Swapping side chains on a minibinder for an Htaa domain

A loop methionine stands out at this site on the target, an Htaa domain-containing protein from Micrococcales. It lies beside a tyrosine, and the site also includes a histidine followed by two glycines and a loop rich in acids. All structures and binding effects here were computed, and none was measured.

Target sequence: MLRWGIRDTLLAYMTRSSDFEVEATGGASFTAEGGARMTGRTDAAGILHLDGSVVLRAHGGALTVPLIAVTVTADALSVDDPGSEPDDEVERVTLVALDETAQDADGTRVFATKLSSGADALFMYNYLPGSPFDPLRIAFAPE

Starting minibinder, 73 residues: SPEQERIIKRLKEILKQMVAIVDDPNPNTKELAELAYEFLELNKKLFPGPAERLKQIMKKIMAKFFKKMGGVH

A model of the two together, with the target as the first chain:
Amino acid sequence: MLRWGIRDTLLAYMTRSSDFEVEATGGASFTAEGGARMTGRTDAAGILHLDGSVVLRAHGGALTVPLIAVTVTADALSVDDPGSEPDDEVERVTLVALDETAQDADGTRVFATKLSSGADALFMYNYLPGSPFDPLRIAFAPE
Amino acid sequence: SPEQERIIKRLKEILKQMVAIVDDPNPNTKELAELAYEFLELNKKLFPGPAERLKQIMKKIMAKFFKKMGGVH
């Protein structure tokens, strides 16, 4: 199971905005205090694919957090670009770079996250690349 | 190239409309978002020099908007 607070200051701002919207599908969920929660499976190449989606919006979509078709590798979390043209191939964007910093006593792996250089556009350039986002926590099931 | 020039012209029009929205006392945030996403898609098609110059203008417009709306940091 993946748990991610995304960025606490962003969520605090978005959850208080008058037009804040949350769309969670396919067993994925979001709460303001717990962040996003998603489950999925690791493929044969070692890539974790998260089921469902979590999309947060404010200001008519000018602030969008698009946890869609989420994949996790050892060093990156990537999503579908919500601005992809309907008749084009869906573009992928890496949201954050990952750096494993800890493992909890129950085997949950903890990753520091930093905004990737290609993802600044998704936030309309309001955050600099390399800016710290919230830690990502992943509990891997035993094979 | 004629396609690069066409894209630059459209992006400049988009940025002008976005400035007008941000300066409005009651910004139409849906229209702002639609224009911003069109900008992002078109800017990817530009050569790096023009793309970067227009990105810096877009960044200033959006920074002004978010500051006006209470800030995001």
């Amino acid at each position: 199971m993946l748990r991610w607070g995304i960025r606490d200051t962003l969520l605090a701002y978005m959850t208080r905005s008058s037009d804040f919207e949350v769309e969670a599908t396919g067993g994925a969920s979001f709460t303001a205090e717990g962040g996003a929660r998603m489950t999925g499976r690791t493929d044969a190449a070692g890539i974790l694919h998260l089921d469902g989606s979590v999309v947060l919006r404010a200001h008519g979509g000018a602030l969008t957090v698009p946890l869609i078709a989420v994949t996790v590798t050892a060093d990156a979390l990537s999503v579908d670009d919500p601005g992809s043209e309907p008749d084009d191939e869906v573009e992928r964007v890496t949201l954050v770079a990952l750096d494993e910093t800890a493992q909890d006593a129950d085997g949950t792996r903890v990753f520091a996250t930093k905004l990737s250089s290609g993802a600044d556009a998704l936030f309309m350039y309001n955050y600099l690349p390399g800016s710290p986002f919230d830690p990502l926590r992943i509990a891997f099931a035993p094979e | 190239s004629p396609e690069q020039e066409r894209i630059i012209k459209r992006l400049k029009e988009i940025l002008k409309q976005m400035v007008a929205i941000v300066d409005d006392p009651n910004p139409n945030t849906k229209e702002l978002a639609e224009l911003a996403y069109e900008f992002l898609e078109l800017n990817k098609k530009l050569f790096p020099g023009p793309a970067e110059r227009l990105k810096q203008i877009m960044k200033k417009i959006m920074a002004k908007f978010f500051k006006k709306m209470g800030g995001v940091h």

In the starting model, the binder's second and third helices met at that methionine, the target's Met124. Helix 2 also ran past the target's Gly61 and acidic loop, helix 3 lay against its Tyr125 and His59, and the binder's tail reached its Thr9, Tyr13 and Tyr127. Each round applied two binder swaps to the working design, the best so far, and was judged against it.

Round 1 made Y37R and F65Y, and the variant ranked lower. Tyr37 in helix 2 had hydrogen-bonded to the target's Thr64 and Gly61 backbone while touching Gly83 and Met124. Phe65 in helix 3 had rested against the target's His59. The variant could not be placed reliably, so its contacts were unknown, though flexible arginine may be a poor substitute for a flat ring.

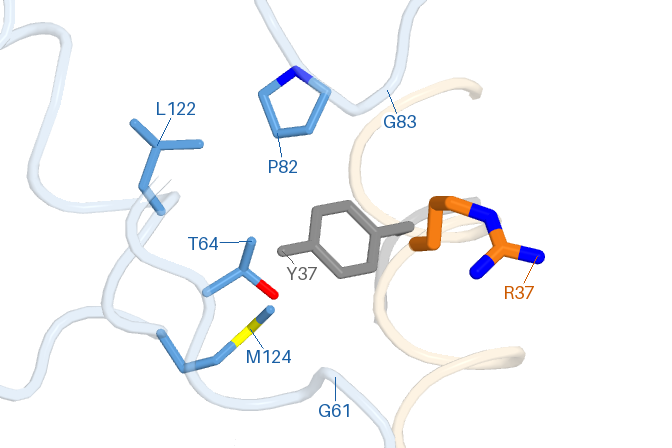
Y37R near the target's Gly61, Thr64, Gly83 and Met124, with the old side chain gray, the new one orange and target residues blue. The close-ups each come from a single predicted structure, whose polar contacts are dashed; the text goes by what most predictions agree on, which may be fewer bonds.

Round 2, K59V with F65V, was computed to be unfavorable. These helix 3 positions had touched the target's Tyr125 and His59, respectively. No dependable complex emerged. Valine is shorter than either original and less suited to a helix, and either property could have mattered.

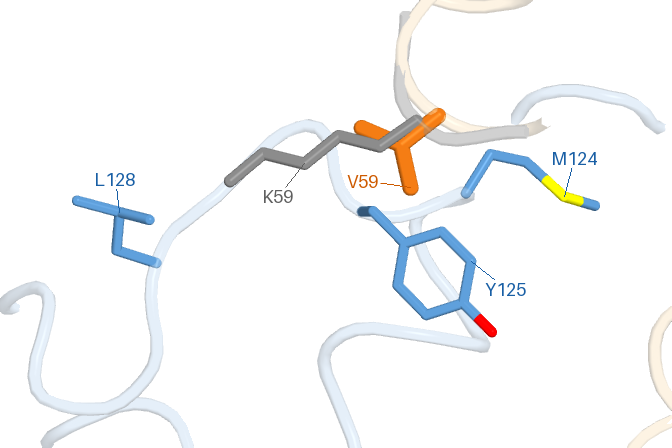
K59V overlaid on the earlier pose, near the target's Met124 and Tyr125.

In round 3, A63G and M69I were predicted to be harmful. Both sat in helix 3, where Ala63 had no lasting target contact and Met69 leaned on the target's His59. With the binding mode uncertain, I could only infer that glycine loosened the helix or that branched isoleucine fitted less well.

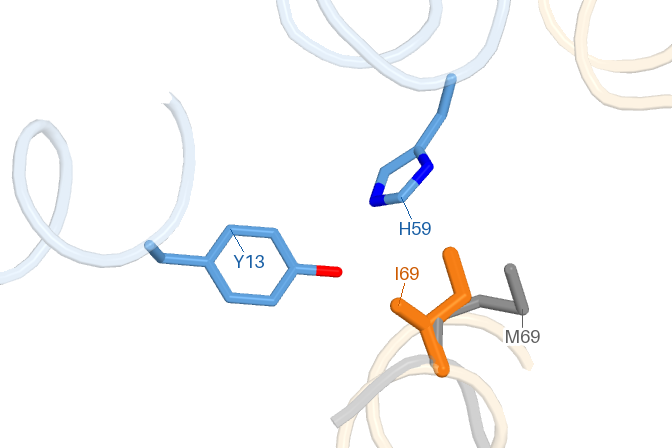
M69I overlaid on the earlier pose, near the target's Tyr13 and His59.

Round 4 introduced K59M and G71I, giving what was expected to be a weaker binder. Lys59 had lain along the target's Tyr125, and Gly71 in the tail had only grazed its Tyr13. The variant's position was unresolved. Methionine keeps much of lysine's reach, so the lost charge or a stiffer tail were possible causes.

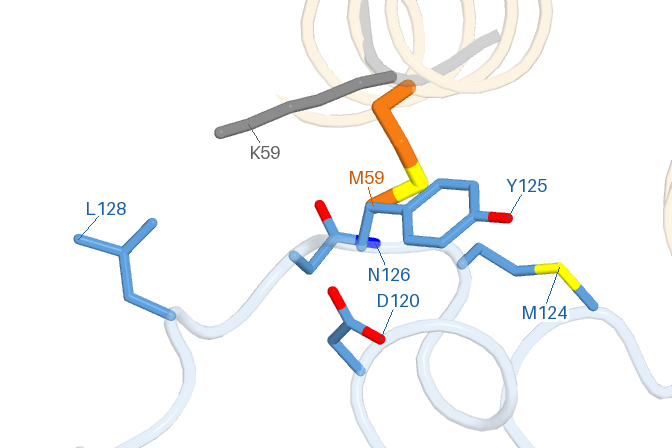
K59M overlaid on the earlier pose, near the target's Asp120, Tyr125 and Leu128.

Round 5 paired A36R with F65I and ranked lower. Ala36 in helix 2 had sat against the target's Met124, where a long, charged arginine might not fit. Isoleucine also removed the ring facing the target's His59. There was no trustworthy model to distinguish these explanations.

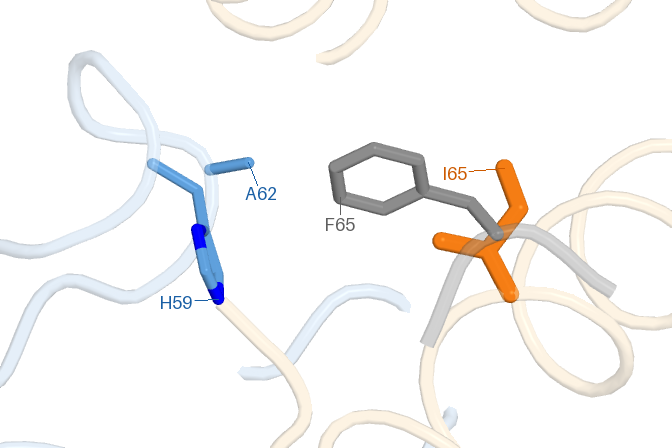
F65I overlaid on the earlier pose, near the target's His59 and Ala62.

F39M and K55Q, in round 6, were computed to be unfavorable. Phe39 in helix 2 had only brushed the target's Tyr125. Lys55 in helix 3 had touched that ring and formed a salt bridge with the target's Asp120, which neutral glutamine cannot do. The new interface was uncertain, and the cause stayed open.

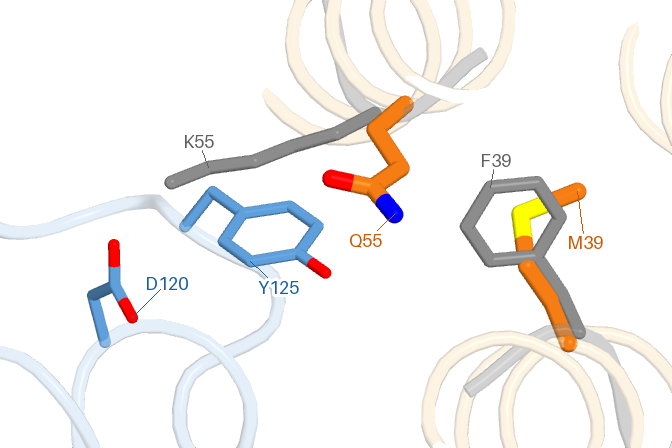
K55Q and F39M overlaid on the earlier pose, near the target's Asp120 and Tyr125.

Round 7 tried A33I and K55V, a combination predicted to be harmful. Ala33 in helix 2 had nestled against the target's Gly61 and Ala62, and isoleucine may have crowded that close approach. Valine shortened the side chain facing the target's Tyr125. No convincing placement was found.

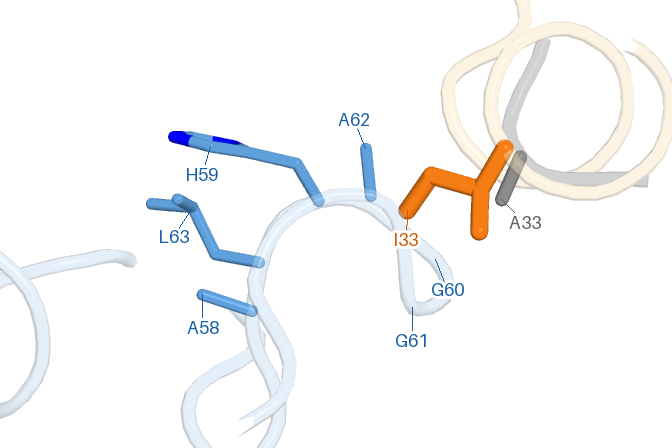
A33I overlaid on the earlier pose, near the target's Gly60, Gly61 and Ala62.

With A33G and K59S, the round 8 variant ranked lower. These swaps removed the methyl group against the target's Gly61 and Ala62 and most of the chain against its Tyr125. The complex was poorly defined, but less contact surface and less stable helices were both plausible.

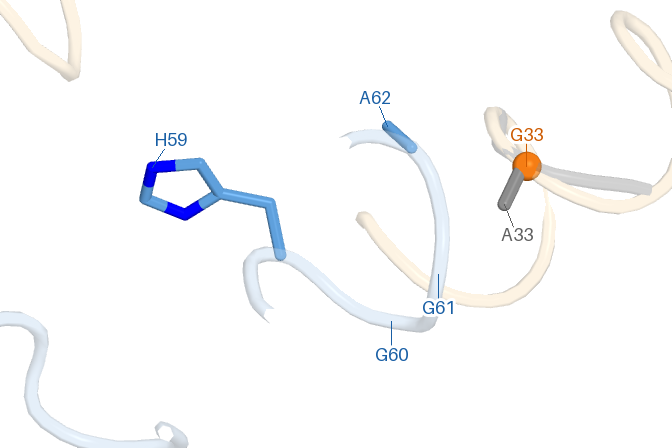
A33G overlaid on the earlier pose, near the target's Gly61 and Ala62.

Round 9 brought Y37H and A63S, and the result was expected to be a weaker binder. Histidine kept a ring at position 37 but lacked tyrosine's length, perhaps needed to span the target's Gly83 and Met124. Ala63 had no regular partner to lose. This variant also lacked a reliable binding mode.

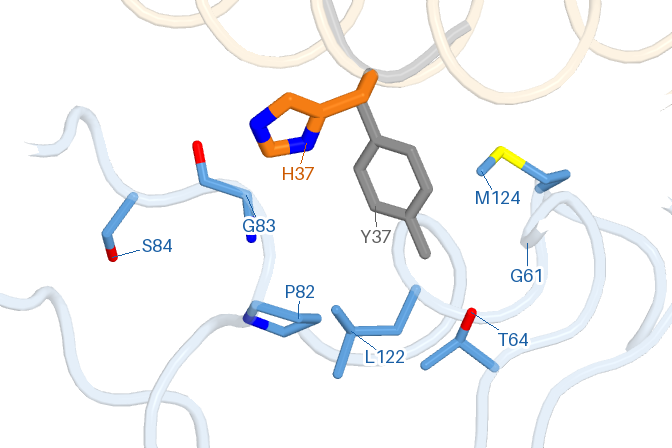
Y37H overlaid on the earlier pose, near the target's Gly61, Thr64, Gly83 and Met124.

In round 10, A33M and F66H were computed to be unfavorable, and the variant's contacts could not be established. Phe66 in helix 3 had lain among the target's His59, Leu63 and Asn126, and histidine offered a smaller, more polar ring. Isoleucine, glycine and methionine at position 33 had all appeared in lower-ranked pairs, suggesting that alanine's size suited the spot.

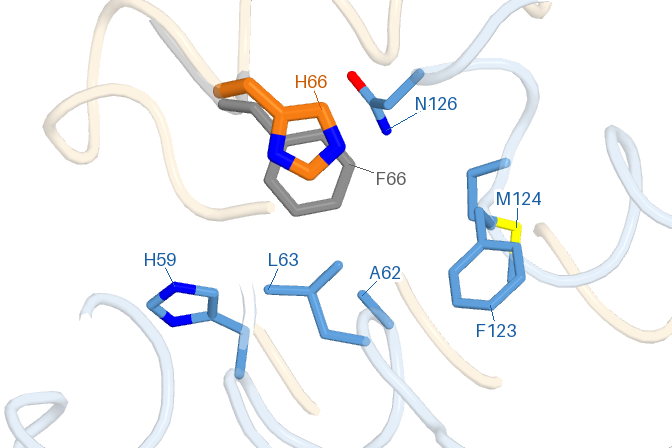
F66H overlaid on the earlier pose, near the target's His59, Leu63 and Asn126.

Round 11 combined K44E with K59F and was predicted to be harmful. Lys44 in helix 2 had formed salt bridges with the target's Asp81 and Glu91, so glutamate probably turned attraction into repulsion. The prediction was too uncertain to show whether Phe59 met the target's Tyr125.

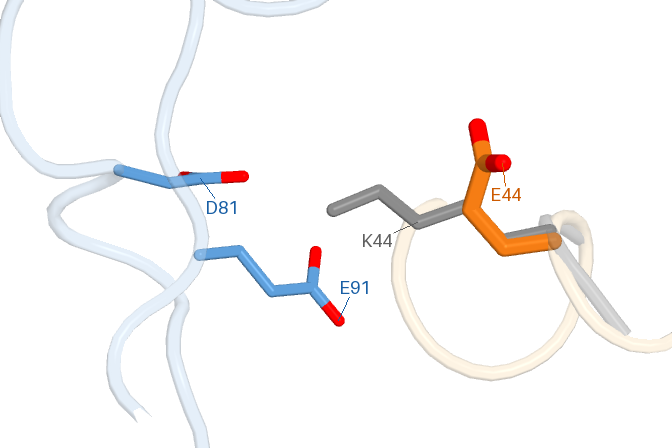
K44E overlaid on the earlier pose, near the target's Asp81 and Glu91.

T29S and H73Q, in round 12, ranked lower. Thr29 in helix 2 had touched the target's His59, and serine lacks its methyl group. His73 at the tail's tip had bonded to the target's Thr9 through its backbone, which glutamine could also do. No firm model resulted, and the starting sequence remained the working design.

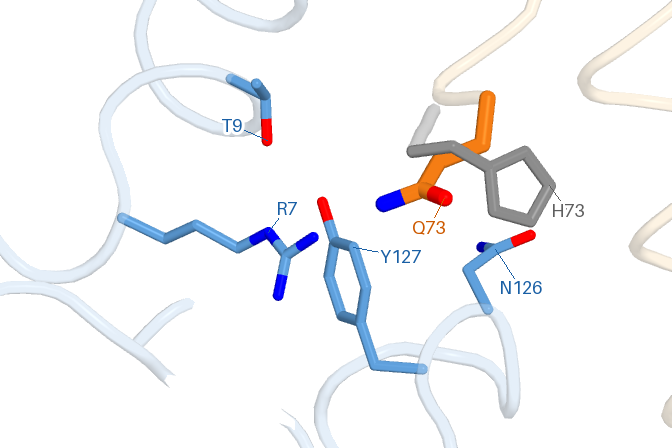
H73Q near the target's Arg7, Thr9 and Tyr127.

Round 13 made E41R and K55L, and the variant was expected to be a much stronger binder. Glu41 in helix 2 had sat close to the like charges of the target's Asp81 and Glu91. Arg41 kept the contact with the target's Gly83 and lay against Glu85, forming a salt bridge with it. Leu55 gave up the bridge to the target's Asp120 but still touched Tyr125.

Elsewhere, the binder's Thr29 gained a hydrogen bond to the target's Gly60 backbone, Phe66 reached the target's Met124, and Val72 reached its Asn126. The binder's Met58 lost touch with the target's Tyr125. Replacing repulsion with attraction was a likely benefit, and leucine may have suited both the helix and the tyrosine, but neither swap was tested alone. Both entered the working design.

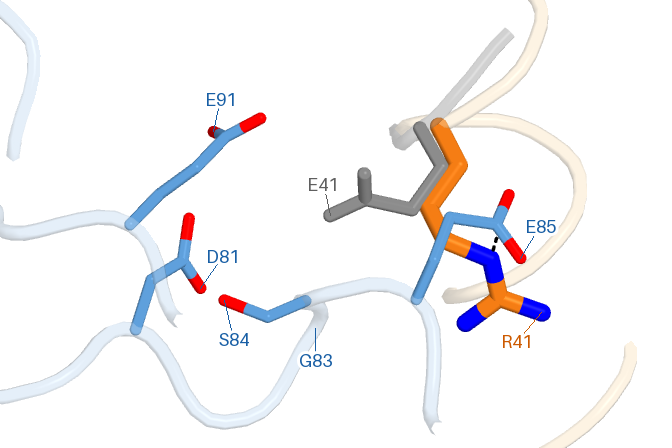
E41R near the target's Asp81, Gly83, Glu85 and Glu91.

In round 14, Y37I and R41I were computed to be strongly unfavorable. By then Tyr37 lay against the target's Pro82, Gly83 and Met124 without its earlier hydrogen bonds, while Arg41 paired with the target's Glu85. Isoleucine could supply neither the broad ring nor the charge, which may explain why no credible complex was found.

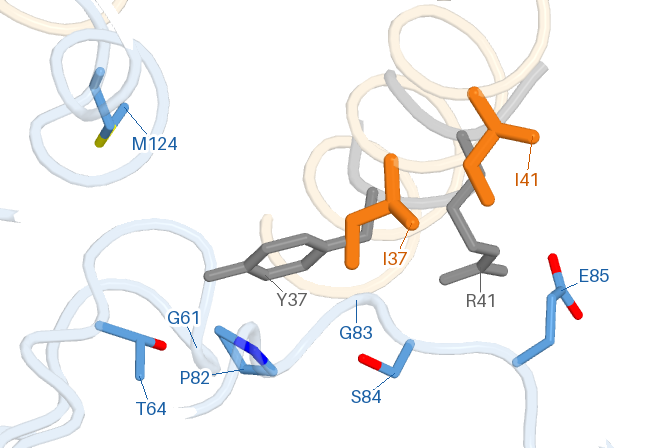
Y37I and R41I near the target's Pro82, Gly83, Glu85 and Met124.

Round 15 introduced M58F and H73Q, which were predicted to be helpful. Met58 in helix 3 had only skimmed the target's Met124, whereas Phe58 pressed against both Met124 and Tyr125. Gln73 kept backbone hydrogen bonds to the target's Arg7 and Thr9, but lost the histidine's bond to Tyr127 and its close fit against Thr9. The contacts pointed to the new ring as the likelier benefit, although H73Q's different partner and background in round 12 prevented a clean comparison. Both swaps were carried forward.

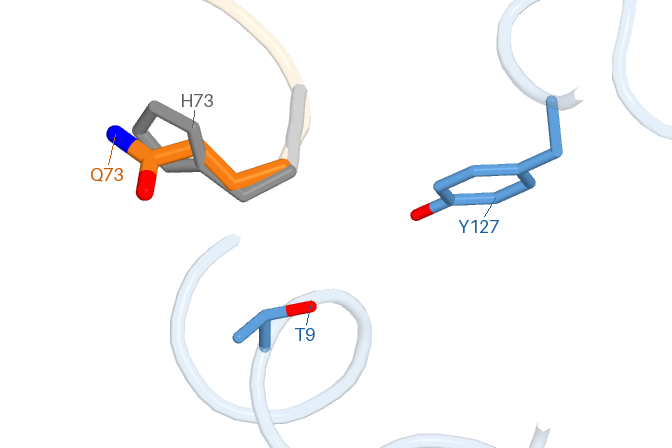
H73Q near the target's Thr9 and Tyr127.

Round 16, F66Y with V72I, ranked lower. Tyr66 kept phenylalanine's contacts with the target's His59, Leu63, Met124 and Asn126, and traded nonpolar contact with Ala62 for a hydrogen bond to its backbone. In the tail, Ile72 added the target's Leu10 and Leu63 to valine's partners, Tyr13, Asn126 and Tyr127. The binder's Leu40 lost the target's Ala121. These contacts did not clearly explain the drop, though burying a hydroxyl can be costly.

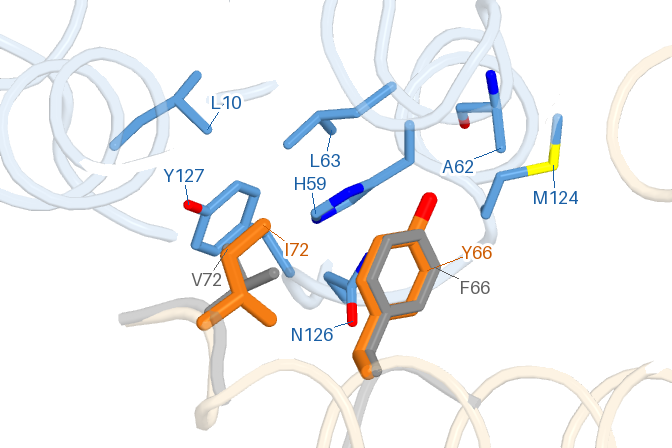
F66Y and V72I near the target's Leu10, Ala62, Leu63 and Asn126.

F58N and V72Q, in round 17, gave a variant expected to be a far weaker binder. Polar amides replaced the ring against the target's Met124 and Tyr125 and the valine between its Tyr13 and Tyr127. The binder could not be positioned with confidence, plausibly because both patches favor nonpolar partners.

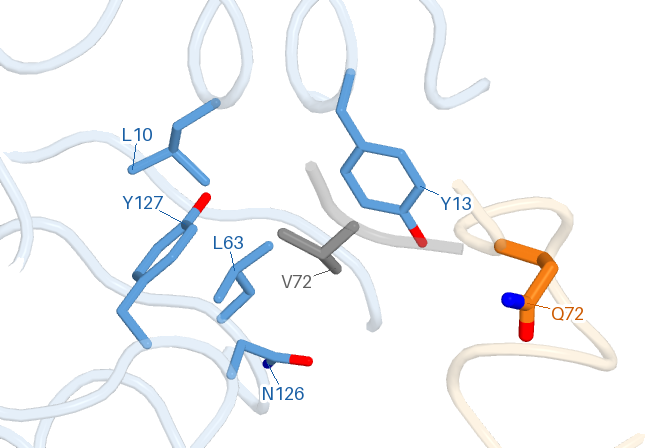
V72Q overlaid on the earlier pose, near the target's Tyr13, Asn126 and Tyr127.

Round 18 made L55K and F66V, and the pair was computed to be unfavorable. Lys55 touched the target's Tyr125 as leucine had, without regaining the Asp120 bridge. Val66 lost all of phenylalanine's partners and instead touched the target's Tyr13, bonding to it through the backbone. The binder's Gly70 also gained a backbone bond to Tyr13, while Met69 lost its own and Val72 left the target's Tyr13 and Asn126. The large ring had probably helped hold this end in place.

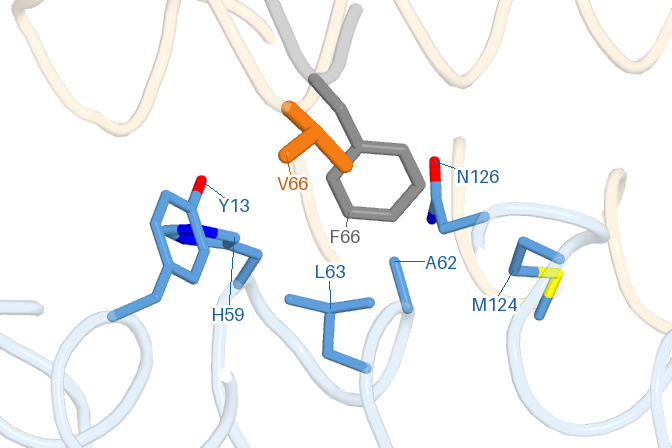
F66V near the target's Tyr13, His59, Leu63 and Met124.

The best design overall came from round 15 and carried E41R, K55L, M58F and H73Q. It ranked far higher than the start, and its interface was predicted with confidence.

Final sequence: SPEQERIIKRLKEILKQMVAIVDDPNPNTKELAELAYEFLRLNKKLFPGPAERLLQIFKKIMAKFFKKMGGVQ

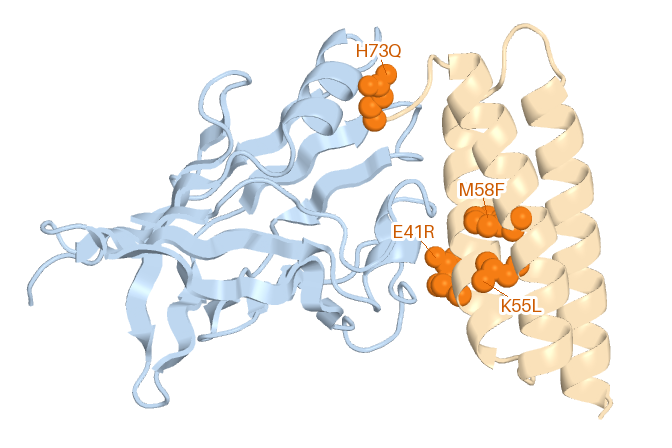
The final complex, with the target pale blue, the binder pale orange and side chains that differ from the start as orange spheres.

Because every swap came in a pair, the preferences for single positions are inferences. The predictions favored nonpolar cover for the target's Met124 and Tyr125, supplied by the binder's Ala36, Leu40, Leu55, Phe58 and Met62, with the long chain of Lys59 alongside. They favored tyrosine at binder position 37, bridging the target's Met124 and Gly83, and phenylalanine at 66, spanning its His59, Leu63 and Met124. Toward the target's acidic loop they favored positive charge, with Arg41 and Lys45 meeting Glu85, and Lys44 meeting Asp81 and Glu91.

Around the target's histidine and glycines, the preferred binder kept Thr29, a small Ala33, and the nonpolar Phe65 and Met69. Its tail set Val72 between the target's Tyr13 and Tyr127 and held Arg7 and Thr9 through the backbone of residue 73. The predictions argued against acids at binder positions 41 and 44, bulk at 33 and 36, polar groups at 58, 66 and 72, and giving up the large rings at 37, 65 and 66.